# Mutating a minibinder against a TonB C-terminal domain

The binder covers an exposed β-strand edge and the neighbouring loops and helices, a surface that mixes hydrophobic side chains with arginines and lysines. The target is a TonB C-terminal domain-containing protein from the Telluria group.

Target sequence: MMFRFDLRLLGIALLCGSFAGRTAFAQEAEHPTHQADRSARVNLPGCARPQYPRSALLLEAEGTVTLSYLIGADGTVKESRVFRSSGNAELDEAARIALAKCRFDPAVVDGQPVEAWTKMQYLWKLDARPMYSF

The 67-residue binder has two helices and two strands, and its second strand pairs with the target's edge.

Starting binder: MSKVDKFVKDLKETLKKNGLKFYIYYSYEYDEDGNRVASVIEQIESEEQEKIIIEVLKKYGLKVNEE

Backbone model:
Amino acid sequence: MMFRFDLRLLGIALLCGSFAGRTAFAQEAEHPTHQADRSARVNLPGCARPQYPRSALLLEAEGTVTLSYLIGADGTVKESRVFRSSGNAELDEAARIALAKCRFDPAVVDGQPVEAWTKMQYLWKLDARPMYSF
Amino acid sequence: MSKVDKFVKDLKETLKKNGLKFYIYYSYEYDEDGNRVASVIEQIESEEQEKIIIEVLKKYGLKVNEE
């Protein structure tokens, strides 16, 4: 039985996209080096967690702060700023300082690490289910 | 499930449904007075992602300063 099927069906052939790339022996897939293009990204094992600021705890302040970090090509934090306040300056500052100490993976453009800004959010929440309030 | 657990689960599902990747970490810790505190860290990669995060925060009554 020969194999000359059915290319007619294949005429609709959206599925063939995958095989075609492969038959070119990854010629087209090899160019996805830009698949490695990425924004700067936090590396969470390299983070310290901030303590809830005492004064914010006493006020029961909560909120979400948005932070911007300039990440060098070497993954270090070159600059940090509060992009959008949580509504409490102490919560903002505590998050900014703590996340500035994280390790980051640098942005990559055309296979090269580059300096770039990244944006992160940090939610400060007092959990209403303390295992024990005693 | 705590409110934060529900928030994170729904946020992941919502971002996935919209074809957006997500990078979210959260944990619980106890402060020196025994109160449990939650921290959620999210990487923001697009305005669409940020709008969804804000919408889901509001759905769960989690404070977000929109101005």

All structures and changes in binding are computed predictions, with no measurement to confirm them. Each variant is compared with the reference, the best design so far, and its mutations are kept only if it ranks better. Residues belong to the binder unless marked as the target's.

## I41K and I53V

Problem. I41 in strand 2 nestles against target L44, L99 and Y122, while I53 in helix 2 grazes target Q121. How do lysine and valine fare?

Solution. The variant ranks far worse, with no reliable bound arrangement predicted. Burying a charge in a hydrophobic patch is the likely cause, although I53V is not tested alone.

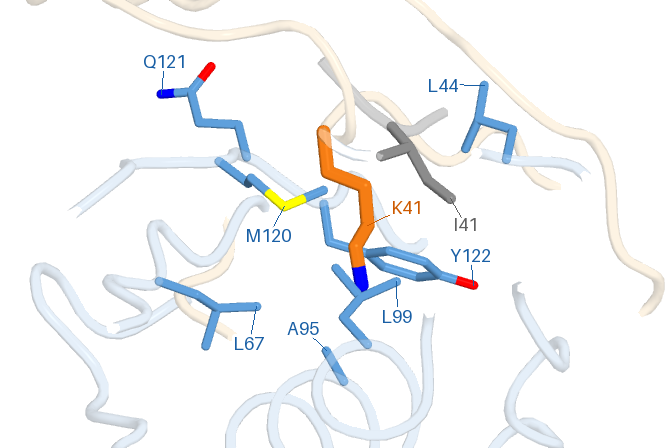
I41K overlaid on the earlier pose near target L44, L99 and Y122, with the old side chain gray, the new one orange and target residues blue. The close-ups each come from a single predicted structure, whose polar contacts are dashed; some don't hold up in repeat predictions, and the text doesn't count them.

## E66Y

Problem. Loop residue E66 just reaches target R84. What does tyrosine do here?

Solution. It ranks worse. The ring rests on target R84, but E45 loses its salt bridge to target R41. Removing an acid near arginine may also be costly.

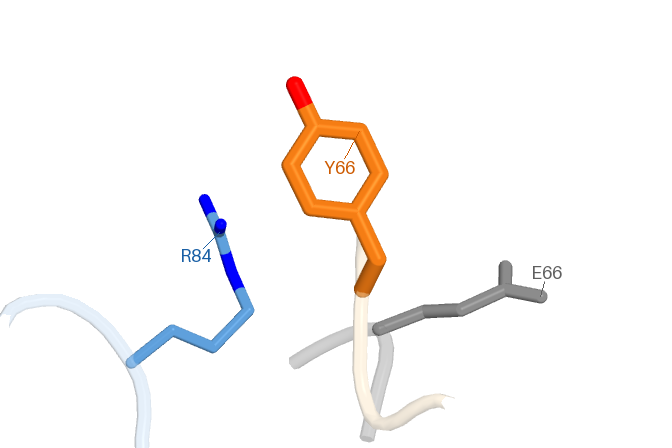
E66Y beside target R84.

## A38G and S39Q

Problem. In strand 2, A38 pairs backbones with target K125, and S39 hydrogen-bonds to target Y122. What follows from glycine and glutamine?

Solution. The pair ranks worse. Backbone pairing persists, while Q39 trades the serine's bond for one to the backbone of target P50 and touches target Y122 and W124. That trade, or glycine's flexibility, could be responsible.

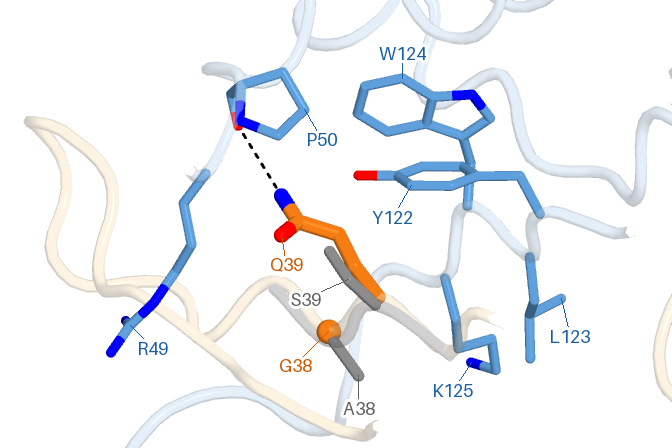
A38G and S39Q near target P50, Y122, W124 and K125.

## S27P and V40I

Problem. S27 in strand 1 hydrogen-bonds to target R49, and V40 in strand 2 pairs with target L123. How do proline and isoleucine compare?

Solution. They rank far worse. I40 keeps valine's contacts, whereas P27 touches target R49 without a hydrogen bond, and D33 and E45 lose salt bridges. Proline, which disrupts strands, is the likelier culprit.

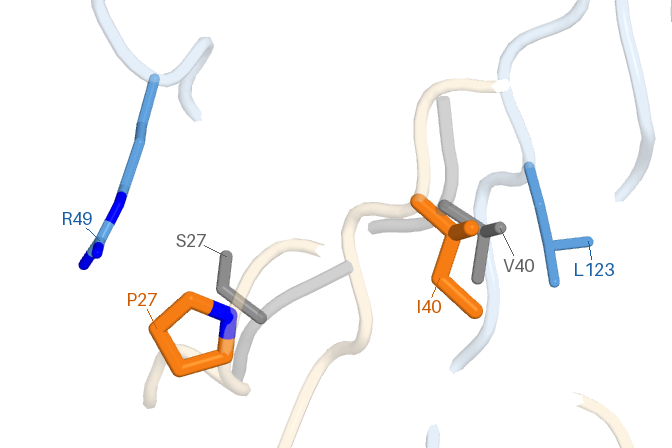
S27P and V40I with target R49 and L123.

## E32I

Problem. Loop residue E32 forms a salt bridge with target R54. What happens with isoleucine?

Solution. The ranking is essentially unchanged. I32 makes no lasting target contact, suggesting that the bridge contributes little.

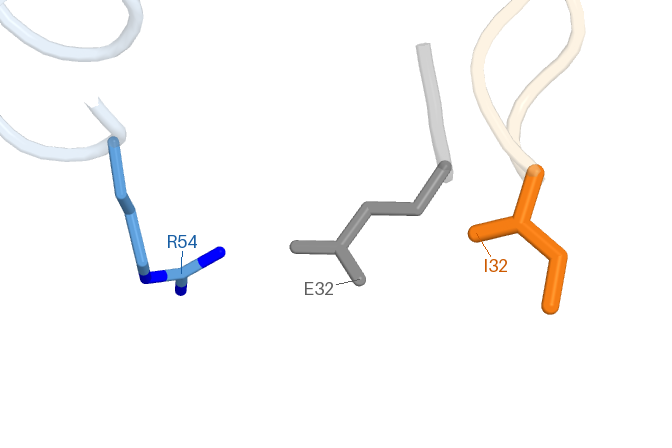
E32I near target R54.

## E42M

Problem. E42 in strand 2 pairs backbones with target Q121. How does methionine fare?

Solution. It ranks better, and E42M enters the reference. The backbone bond remains, and the side chain now lies against target Q121. Flexible, nonpolar methionine probably covers this surface more readily than glutamate, which prefers to stay hydrated.

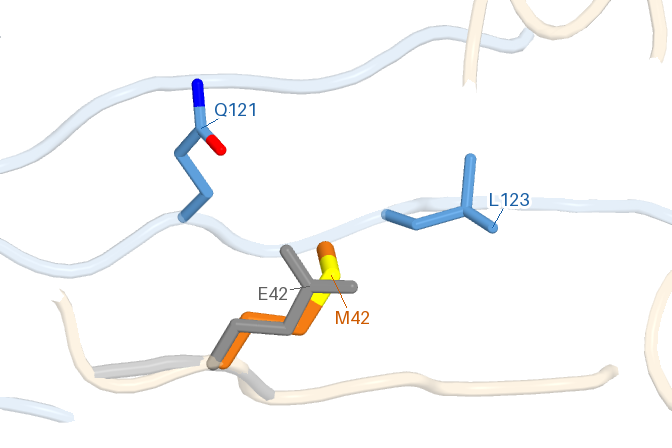
E42M beside target Q121 and L123.

## I24F and N65E

Problem. I24 in strand 1 grazes target L44. Loop residue N65 touches target R84 and hydrogen-bonds to the backbone of target S85. What do phenylalanine and glutamate bring?

Solution. The variant ranks better and becomes the reference. F24 stays marginal, but neighbouring Y23 exchanges a hydrogen bond with target R41 for bonds to the backbone of target V42 and L44. E65 loses the asparagine's bond yet remains against target R84. The shift at Y23 or charge attraction at E65 could explain the gain.

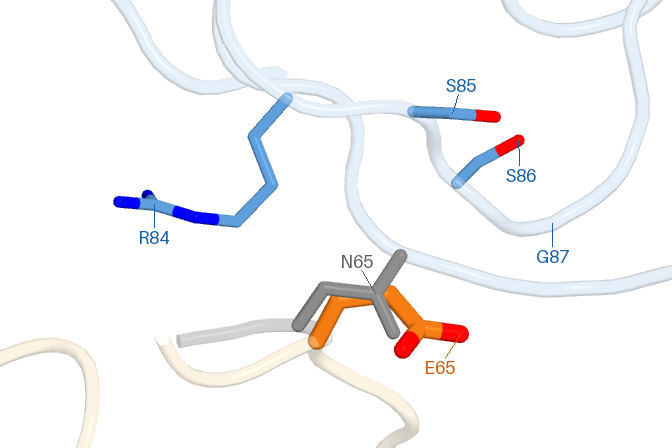
N65E near target R84 and S85.

## Y25F and Q43K

Problem. Y25 in strand 1 rests on target L44. Q43 in strand 2 hydrogen-bonds to target T118 and the backbone of target V42 and K119. How do phenylalanine and lysine compare?

Solution. Together they rank far worse. F25 touches target L44 and P45, but K43 replaces glutamine's network with a bond to the backbone of target A40. Unlike an amide, lysine's charged tip cannot accept hydrogen bonds, which plausibly matters here.

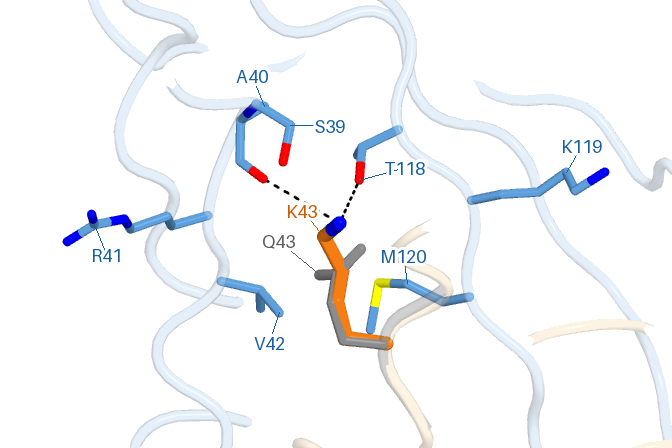
Q43K among target A40, V42, T118 and K119.

## S2A and I53Y

Problem. S2 near the N-terminus brushes target D127, and helical I53 brushes target Q121. What comes of alanine and tyrosine?

Solution. This variant ranks far worse. A2 stays peripheral, while Y53 hydrogen-bonds to target T64 and presses on target Q121. M42 loses its packing, and Q43 and K63 lose hydrogen bonds, so the ring may be displacing more useful contacts.

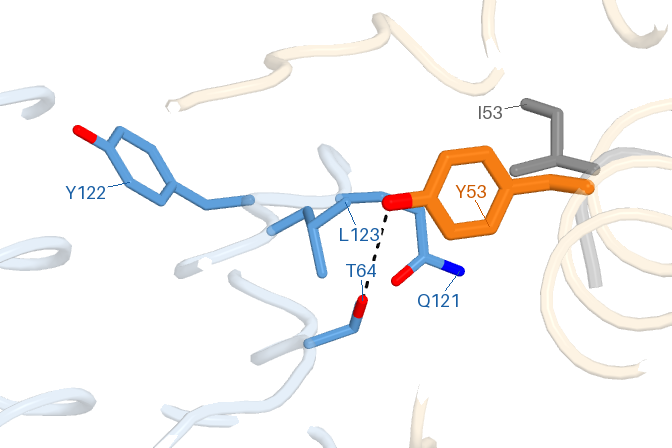
I53Y beside target T64 and Q121.

## A38Y and V64T

Problem. A38 meets target K125 through its backbone, and loop residue V64 touches target T64. What do tyrosine and threonine do?

Solution. They rank better, and both join the reference. Y38 keeps the pairing, lies across target K125, L126 and D127, and hydrogen-bonds to that aspartate. Binder T64 makes only faint contact, so the ring's added coverage is the likelier source of the gain.

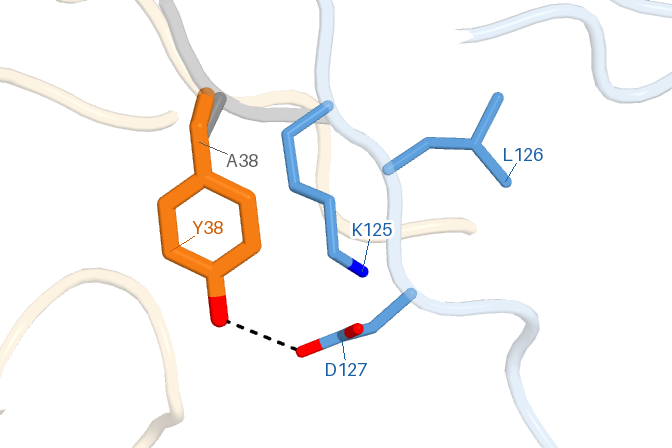
A38Y with target K125, L126 and D127.

## E29I

Problem. E29 in strand 1 lies against target R49 and forms a salt bridge with it. How does isoleucine fare?

Solution. The mutation ranks far worse. I29 still touches the arginine but cannot pair with its charge, suggesting that the salt bridge is what matters.

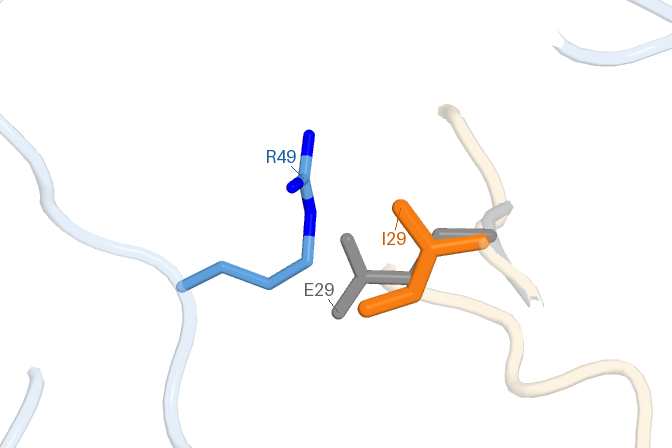
E29I at target R49, with the old binder overlaid on the new pose.

## K3W and E50Q

Problem. K3 in helix 1 grazes target K125, and E50 in helix 2 forms salt bridges with target R84 and K119. What follows from tryptophan and glutamine?

Solution. The result ranks far worse. W3 settles on target L123 and K125, while neutral Q50 retains only glancing contacts. The lost bridges probably dominate, though tryptophan may contribute, since V4 leaves target L123.

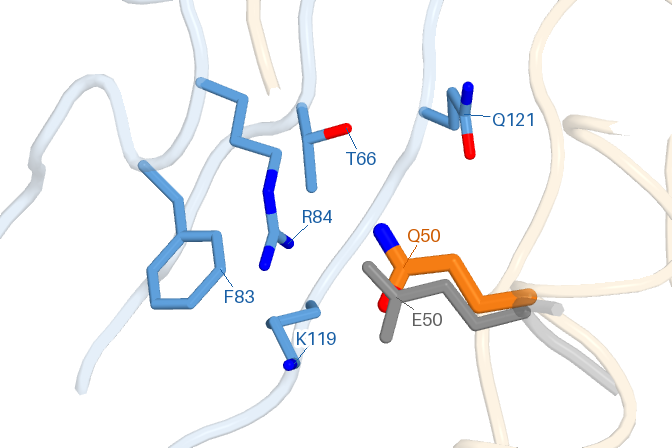
E50Q near target R84 and K119.

## V4Y and T64D

Problem. V4 in helix 1 sits against target L123 and K125, while binder T64 skims target T64 and S85. How do tyrosine and aspartate compare?

Solution. Far worse is how they rank. Y4 keeps valine's partners, D64 has no lasting contact, and Y23 loses its bonds to the target backbone. Extra bulk might shift the binder, but the contacts single out neither mutation.

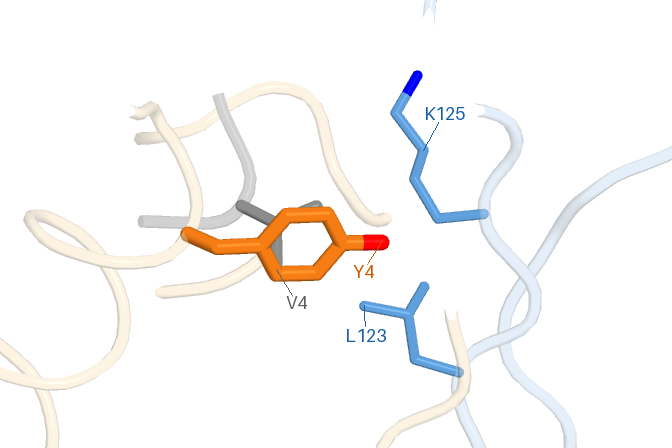
V4Y beside target L123 and K125.

## M42F and E65H

Problem. M42 lies against target Q121, and E65 now touches target S85. What happens with phenylalanine and histidine?

Solution. The pair ranks far worse. F42 keeps methionine's contacts, H65 spreads over target S85, S86 and G87, and V4 leaves target L123. These contacts do not readily explain so large a drop.

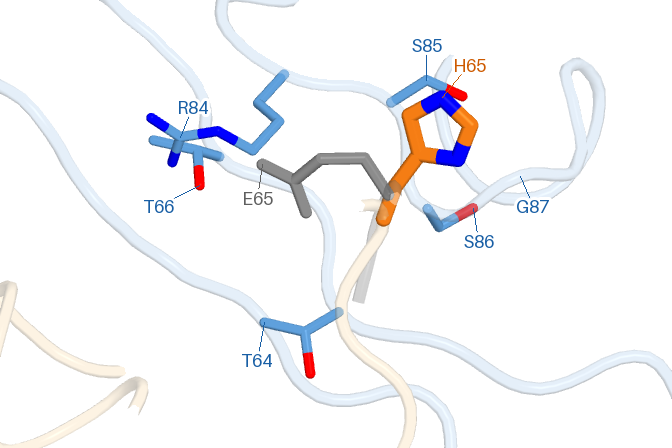
E65H near target R84, S85, S86 and G87.

## Y30Q and G34D

Problem. Y30 in strand 1 has no lasting target contact, and G34 in strand 2 just reaches target R129. What do glutamine and aspartate bring?

Solution. The variant ranks worse. Neither new residue engages the target, but Y38 loses contact with target L126 and its hydrogen bond to target D127, which now bridges to R36. The effect may therefore be indirect.

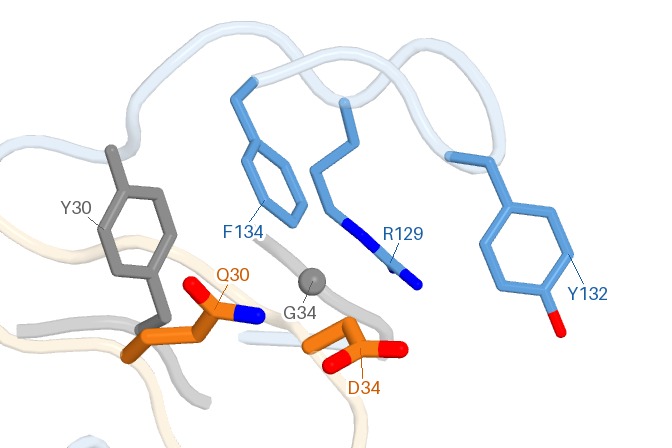
Y30Q and G34D with target R129, Y132 and F134.

## R36V

Problem. R36 in strand 2 pairs backbones with target D127. How does valine fare?

Solution. It ranks far worse. V36 keeps the pairing and touches target R129, but Y38 again loses its packing on target L126 and its bond to target D127. Arginine may help organize this end of the strand beside the acidic residue.

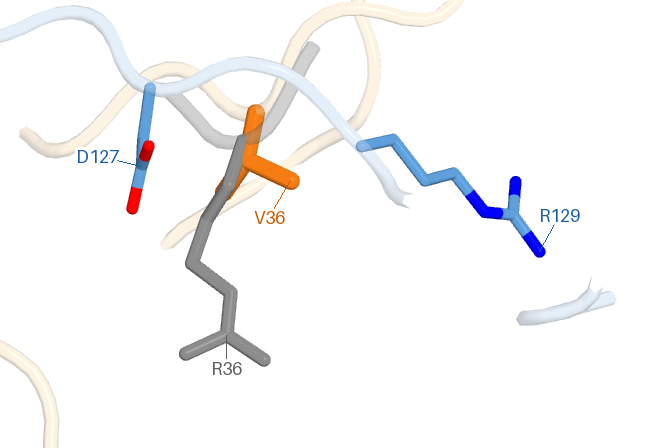
R36V near target D127 and R129.

## D31T

Problem. D31 in strand 1 brushes target L57. What does threonine do?

Solution. The variant ranks about level with the reference. T31 fits against the leucine and E45 regains its bridge to target R41, apparently with little net benefit.

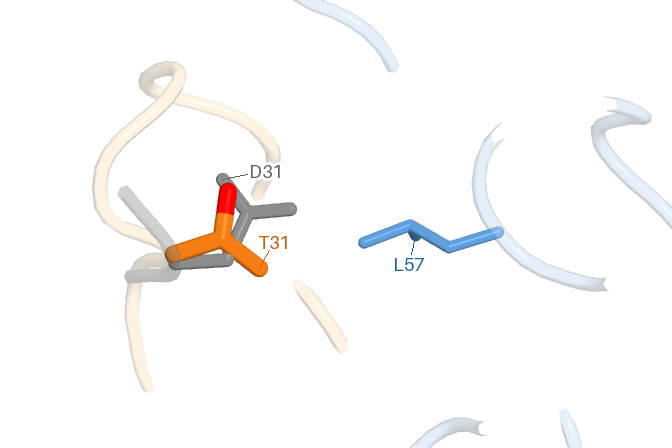
D31T beside target L57.

## K3R

Problem. Helical K3 lightly touches target K125. How does arginine compare?

Solution. It ranks about the same. R3 has no persistent target contact, consistent with a charge-preserving swap at the rim.

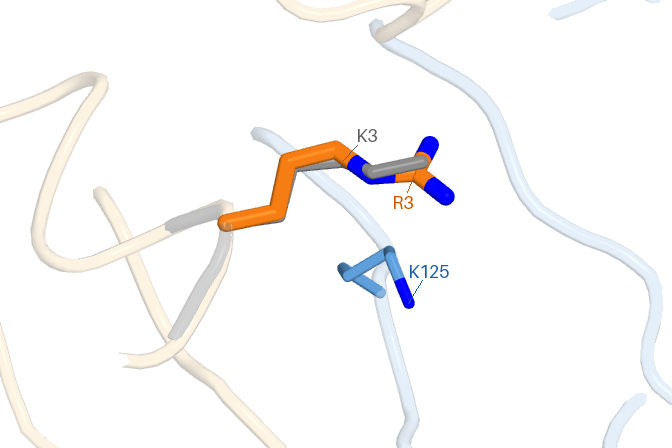
K3R near target K125.

## The resulting design

The best design carries I24F, A38Y, E42M, V64T and N65E. It ranks far better than the start, and its interface is predicted with confidence.

Final binder: MSKVDKFVKDLKETLKKNGLKFYFYYSYEYDEDGNRVYSVIMQIESEEQEKIIIEVLKKYGLKTEEE

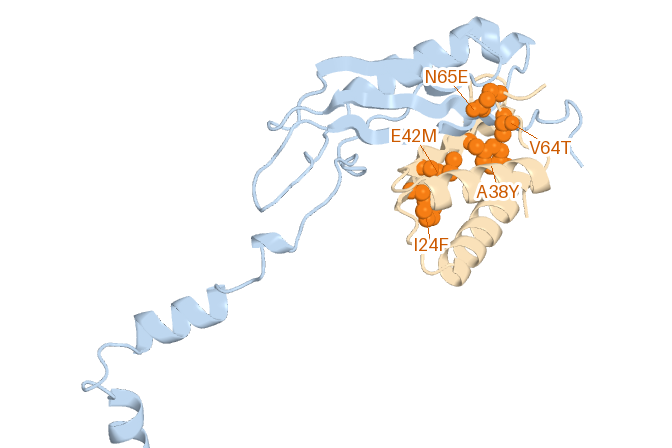
The final complex, with the target pale blue, the binder pale orange and the mutated side chains as orange spheres.

## What this target wants

The predictions favor a binder whose residues 36 to 44 pair with the target edge from K119 to D127. Side chains that cover this edge appear useful: methionine at 42 and probably tyrosine at 38. Position 41 appears to need a hydrophobic residue for target L44, L99 and Y122, with Y23 and Q43 supplying hydrogen bonds nearby.

They also favor an acid at 29 facing target R49, probably another at 50 facing target R84 and K119, and arginine over valine at 36. Positions 31 and 32 tolerate the substitutions tried.

Mutations made in pairs give less certain warnings against lysine at 41 or 43, proline at 27, glycine at 38, and bulky rings at 4, 42 or 53. Added contact is not expected to strengthen binding when it costs the central hydrogen bonds or salt bridges.